A tryptophan in a loop, with a proline beside it and several arginines nearby, marks this site on a uracil-DNA glycosylase from Pseudomonadota (the sequence may be just one domain). The binder is an antibody Fv, and numbering runs sequentially along each chain. Nothing here was measured: all structures and outcomes are computed predictions.

Target: MRLIAELRRCPTCQRWAGSRRIGDDGHQVELDPAQPRGNCTEGPWHGSSRGPRNACGQWLKWECIAPPVTDDCSAPPKA

Starting Fv: VH: QVQLVQSGAEVKKPGASVKVSCKAFGYTIDDYFIHWVRQAPGQGLEWVGWISVYDGKTNYAQKFQGRVTMTRDTSISTAYMELSRLRSDDTAVYYCARDDEELQAIDIWGQGTMVTVSS VL: DIQMTQSPSSVSASVGDRVTIACRASESVNNILNWYQQRPGKAPQLLIYAASRLQSGVPSRFSGSGSGTDFTLTINSLQPEDFATYYCQQAYDTPWTFGGGTKLEIK

That tryptophan is target W45. In the starting model, heavy-chain F33, W50, D99 and Q104 and light-chain W96 surround it. Heavy-chain D31, E101 and E102 form salt bridges with target R37, R50 and R9, respectively. Each round modifies the running best, initially this design, and changes carry forward only where stated.

## Round 1: light-chain T94R

Light-chain T94R leaves predicted binding about the same. The threonine rests against target P44. Arginine keeps that contact and reaches target H46, packing against it and hydrogen bonding to its side chain and backbone. The cost of ordering a long, flexible side chain may cancel those gains.

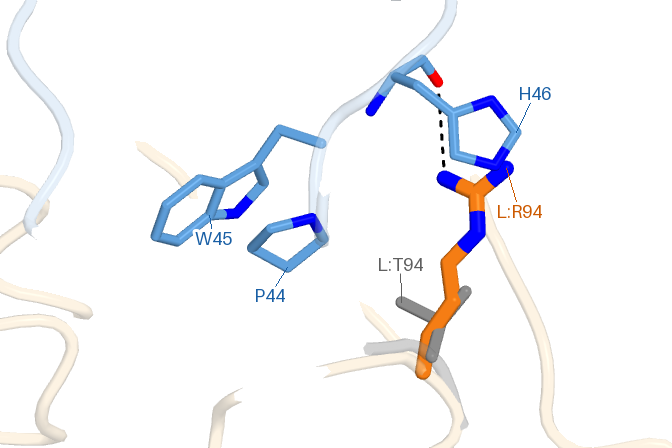
Light-chain T94R beside target P44, W45 and H46, with the old side chain in gray, the new one in orange and target residues in blue. Dashes in these pictures mark polar contacts in a single prediction; the description keeps to bonds found in a majority of the models.

## Round 2: heavy-chain D31W/W50V

Heavy-chain D31W/W50V is predicted to impair binding severely. D31 pairs with target R37 and hydrogen bonds to N54, while W50 lies against target W45 and hydrogen bonds to the P44 backbone. The variant cannot be placed reliably, and losing either the charge or the large ring could be responsible.

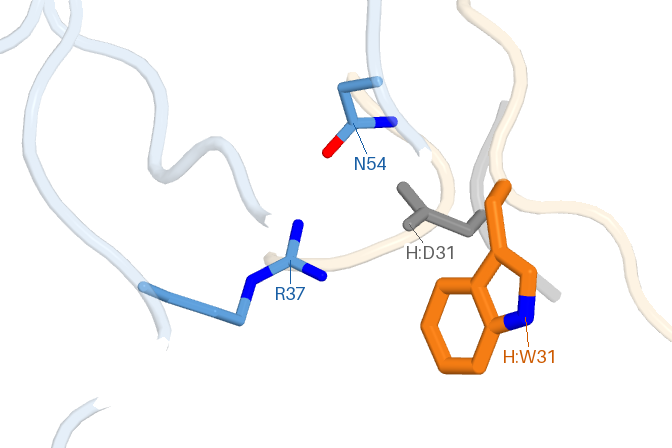
Heavy-chain D31W, overlaid on the earlier pose, with target R37 and N54.

## Round 3: heavy-chain D31I

With heavy-chain D31I, predicted affinity is lower. No dependable pose emerges, but a hydrocarbon side chain can reproduce neither the salt bridge to target R37 nor the hydrogen bond to N54. Position 31 thus appears to matter even with heavy-chain W50 intact.

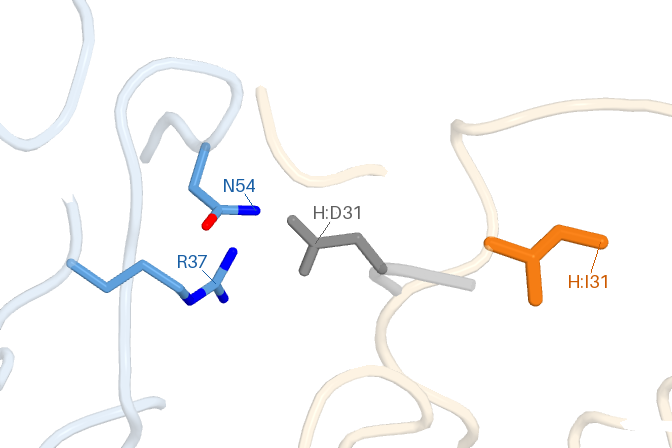
Heavy-chain D31I, overlaid on the earlier pose, with target R37 and N54.

## Round 4: heavy-chain E101D

Heavy-chain E101D is predicted to improve binding and becomes the running best. Both acids pair with target R50 and hydrogen bond to N54. Aspartate, one carbon shorter, gives up hydrogen bonds to the target A55 and G57 backbone and settles against N54.

Elsewhere, heavy-chain D31 trades its bond to target N54 for a salt bridge with R53, heavy-chain W50 meets target S48, and heavy-chain Q104 bonds to the target A55 backbone. The benefit may come from this wider adjustment.

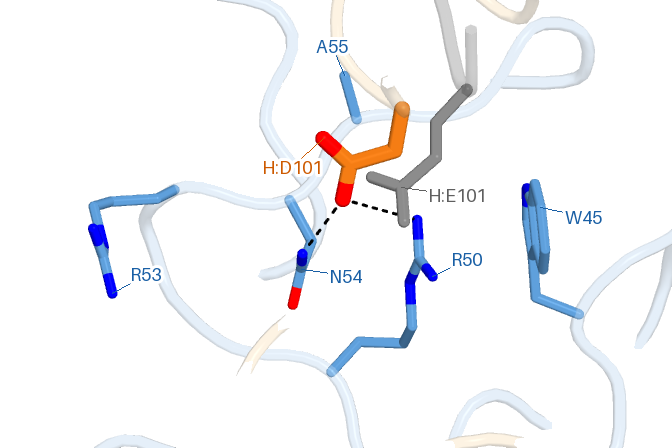
Heavy-chain E101D among target W45, R50, R53, N54 and A55.

## Round 5: light-chain W96S

Light-chain W96S is predicted to destabilize the complex greatly. W96 sits against target W45, and the serine variant has no trustworthy pose. A small hydroxyl side chain probably leaves a gap where a broad ring covered the target's tryptophan.

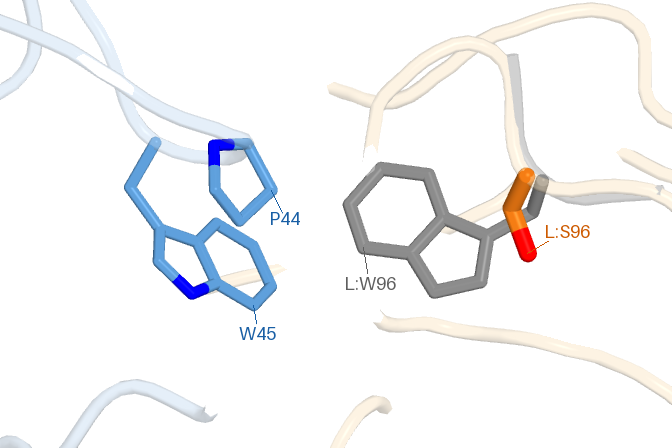
Light-chain W96S, overlaid on the earlier pose, with target P44 and W45.

## Round 6: heavy-chain K57N/Q104E

Predicted binding is weaker with heavy-chain K57N/Q104E. K57 lies along target G47 and S48, and asparagine replaces that packing with a hydrogen bond to the G47 backbone. At 104, glutamate keeps the bond to the target G57 backbone and gains one to W45, but loses the one to A55, plausibly because it lacks glutamine's donor group. Either change could account for the decline.

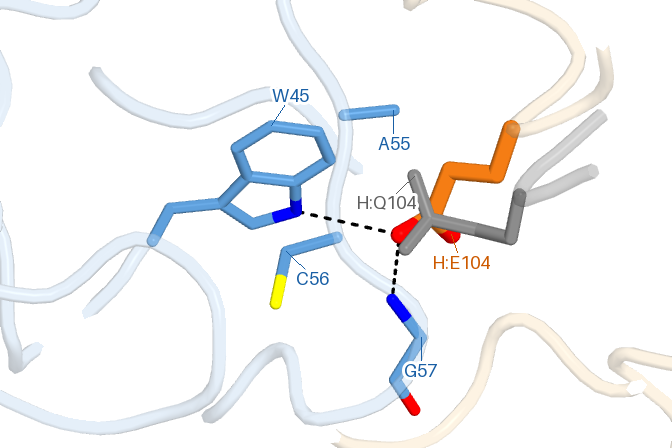
Heavy-chain Q104E with target W45, A55, C56 and G57.

## Round 7: heavy-chain D31N

Heavy-chain D31N is expected to hurt binding badly. In the running best, D31 bridges target R37 and R53, whereas the variant's placement is uncertain. Asparagine has nearly the same shape but is neutral, which points to charge as the important property here.

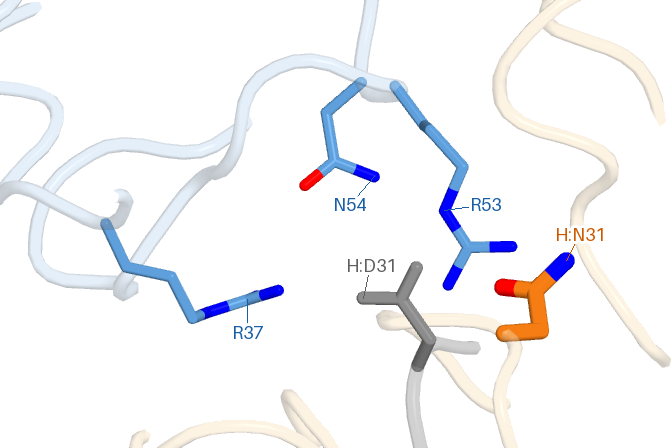
Heavy-chain D31N, overlaid on the earlier pose, with target R37, R53 and N54.

## Round 8: light-chain I32F

Light-chain I32F lowers predicted affinity. Both side chains touch target G57, so the ring gains no new partner, and heavy-chain D101 loses its packing against target N54. The extra bulk may nudge this target loop out of its fit.

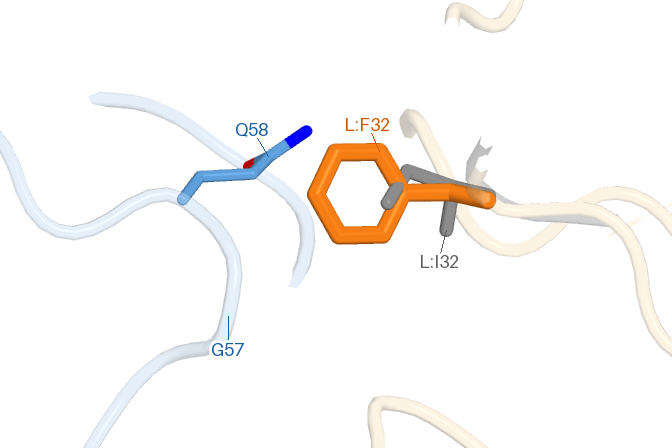
Light-chain I32F near target G57 and Q58, with the old binder overlaid on the new pose.

## Round 9: heavy-chain I29D/light-chain W96F

Together, heavy-chain I29D and light-chain W96F are predicted to stabilize the complex, and both enter the running best. I29 has no consistent target contact, while aspartate forms a salt bridge with target R53. Phenylalanine at 96 keeps the packing against target W45 and also meets P44.

An extra acid suits this arginine-rich patch, and phenylalanine supplies the aromatic face that serine lacks. Neither change is tried alone, so their shares are unknown.

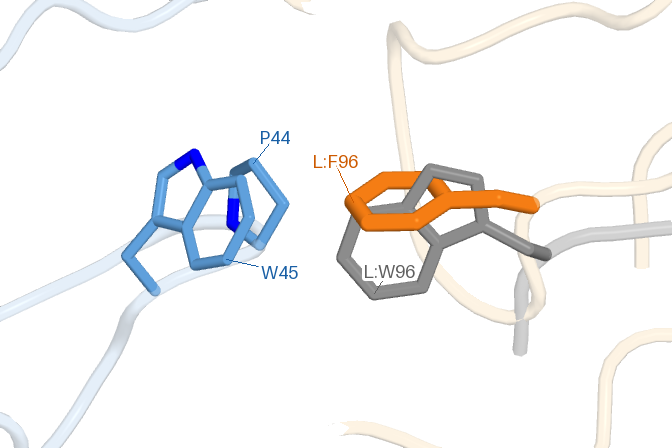
Light-chain W96F against target P44 and W45.

## Round 10: heavy-chain W50H/Q104T

Predicted affinity is far lower for heavy-chain W50H/Q104T. W50 contacts target W45 and S48 and bonds to the P44 backbone. Q104 lies against target A55 and C56 and bonds to the G57 backbone. Both replacements are smaller and may fall short of these partners, but without a reliable pose that is only an inference.

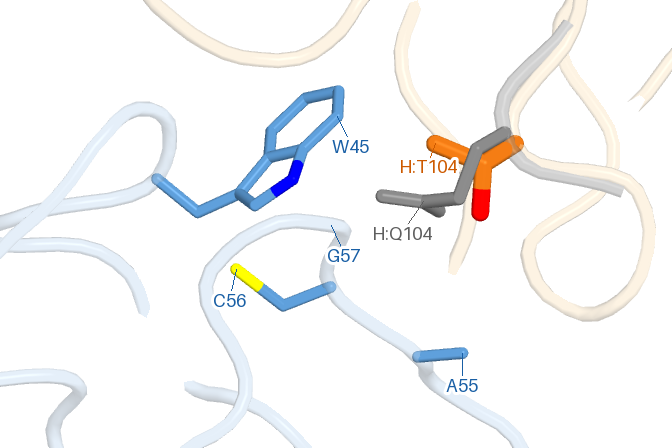
Heavy-chain Q104T, overlaid on the earlier pose, with target W45, A55, C56 and G57.

## Round 11: heavy-chain D101I

Heavy-chain D101I makes essentially no difference to predicted binding. By now, D101 forms its salt bridge with target R53 rather than R50. Isoleucine loses that bridge but retains the packing on R53 and a backbone-to-backbone hydrogen bond with target A55. The charge seems dispensable, perhaps because heavy-chain D29 and D31 already engage R53.

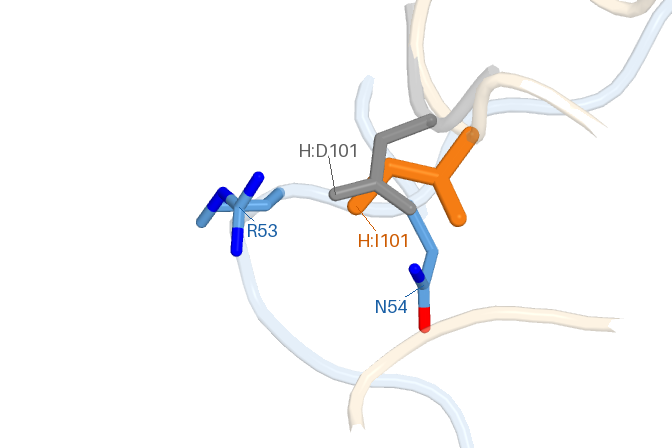
Heavy-chain D101I beside target R53 and N54.

## Round 12: heavy-chain W50H/D101E

Heavy-chain W50H/D101E is predicted to impair binding sharply. The variant cannot be positioned with confidence, so the fate of W50's contacts with target P44, W45 and S48, and of D101's with R53 and A55, is unknown. Every variant replacing W50 fares much worse, which casts suspicion on that loss, though each carries a second change.

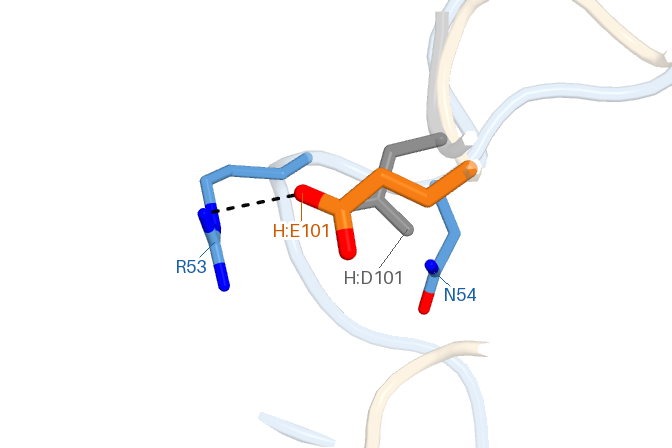
Heavy-chain D101E beside target R53 and N54.

## Round 13: heavy-chain D101Y/light-chain N30S

Combining heavy-chain D101Y with light-chain N30S leaves predicted affinity roughly level. Tyrosine exchanges the salt bridge to target R53 for a hydrogen bond, keeping the packing there and the backbone bond to A55. Light-chain N30 only grazes target G57, and serine makes no lasting contact. Position 101 again looks tolerant, unless the two changes offset each other.

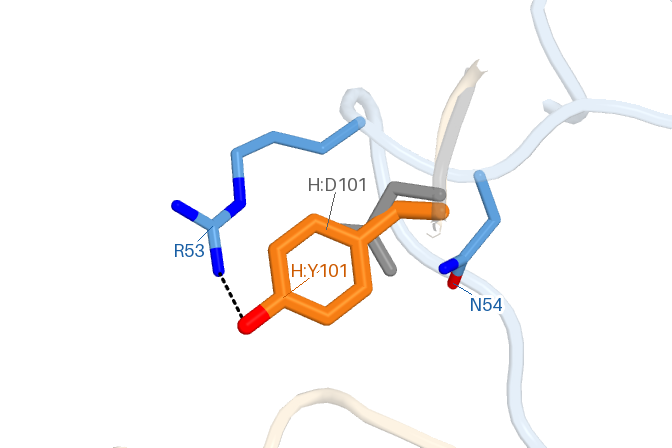
Heavy-chain D101Y beside target R53 and N54.

## Round 14: heavy-chain K57Q

Heavy-chain K57Q is expected to hurt binding. Glutamine lies along target G47 and S48 just as lysine does, although heavy-chain W50 loses touch with S48. These contacts do not clearly explain the drop.

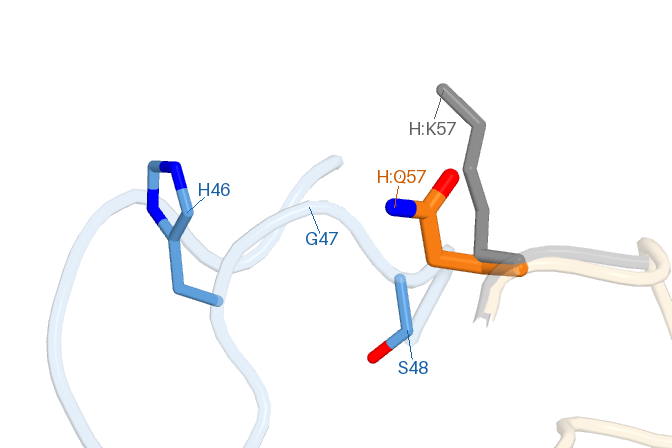
Heavy-chain K57Q with target H46, G47 and S48.

## Round 15: heavy-chain D31Q

For heavy-chain D31Q, predicted binding is weaker. The salt bridges to target R37 and R53 vanish, glutamine finds no steady partner, and the pose shifts. Heavy-chain F33, W50 and Y54 lose contact with target R50, S48 and R37, respectively. New contacts from heavy-chain W50 and K57 to target H46, and from heavy-chain D101 to target N54, apparently fail to compensate. D31 seems to help orient the whole Fv.

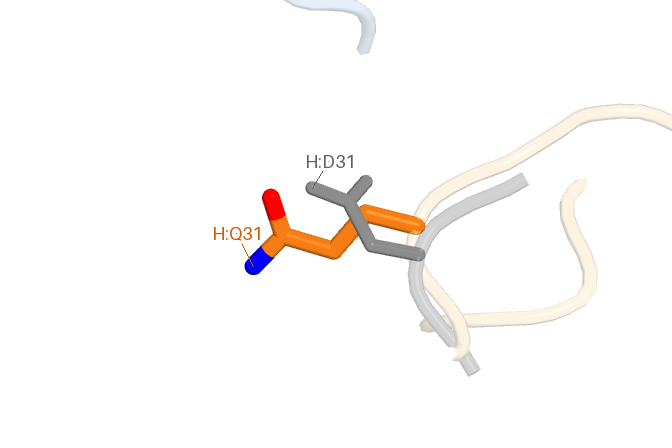
Heavy-chain D31Q, with the old binder overlaid on the new pose and no target residue near enough to draw.

## Round 16: heavy-chain D101N

Heavy-chain D101N gives higher predicted affinity and joins the running best. Asparagine keeps the backbone bond to target A55 but leaves R53, packing against W45 and R50 and hydrogen bonding to R50. Heavy-chain D31 regains its bond to target N54, while heavy-chain F33, W50 and D99 lose packing against target R50, S48 and W45, respectively. A compact, neutral amide may be easier to bury beside the tryptophan than an acid, while still offering the arginine a polar partner.

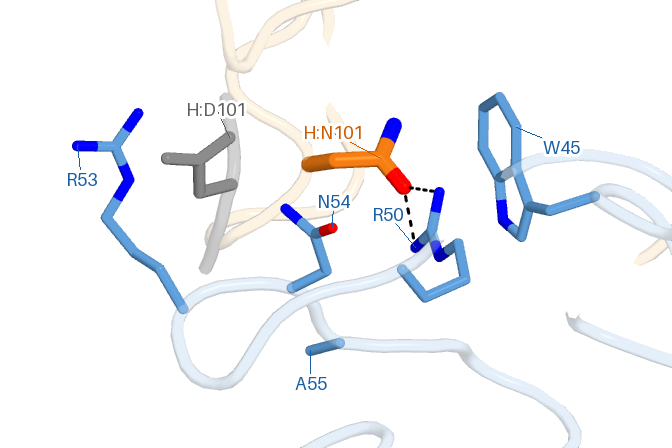
Heavy-chain D101N among target W45, R50, R53, N54 and A55.

## The best design and what the predictions favor

The round 16 design ranks highest, with much stronger predicted binding than the start. It differs from the start by heavy-chain I29D/E101N and light-chain W96F, and its interface is modelled with moderate confidence.

Final Fv: VH: QVQLVQSGAEVKKPGASVKVSCKAFGYTDDDYFIHWVRQAPGQGLEWVGWISVYDGKTNYAQKFQGRVTMTRDTSISTAYMELSRLRSDDTAVYYCARDDNELQAIDIWGQGTMVTVSS VL: DIQMTQSPSSVSASVGDRVTIACRASESVNNILNWYQQRPGKAPQLLIYAASRLQSGVPSRFSGSGSGTDFTLTINSLQPEDFATYYCQQAYDTPFTFGGGTKLEIK

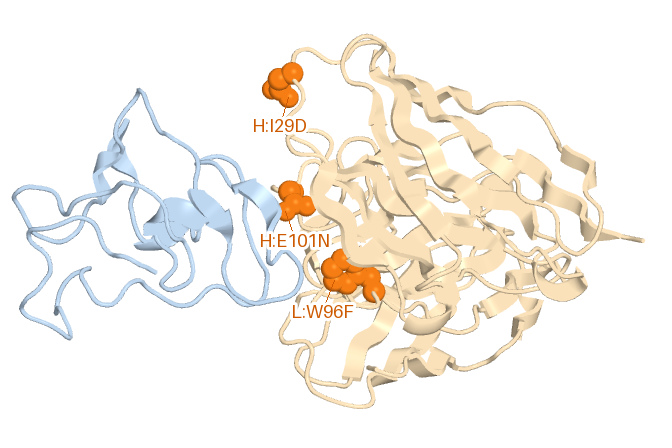
The whole final complex, with the target in pale blue, the binder in pale orange and side chains that differ from the start as orange spheres.

The predictions favor an aromatic enclosure for target P44 and W45, built from heavy-chain F33 and W50 and a ring at light-chain 96, where phenylalanine serves. They also favor acids facing the target's arginines. Heavy-chain D31, between target R37 and R53, has the clearest support. Heavy-chain D29 and E102 pair with target R53 and R9, though neither is tested alone.

Heavy-chain 101 accepts varied side chains and does best with asparagine, so a nearby arginine does not always call for an acid. Lysine is preferred at heavy-chain 57, and glutamine is the safer choice at heavy-chain 104, although that evidence comes only from paired changes.

The predictions argue against neutralizing heavy-chain D31, putting a small polar residue at light-chain 96, placing a bulky ring at light-chain 32 and, probably, shrinking heavy-chain W50.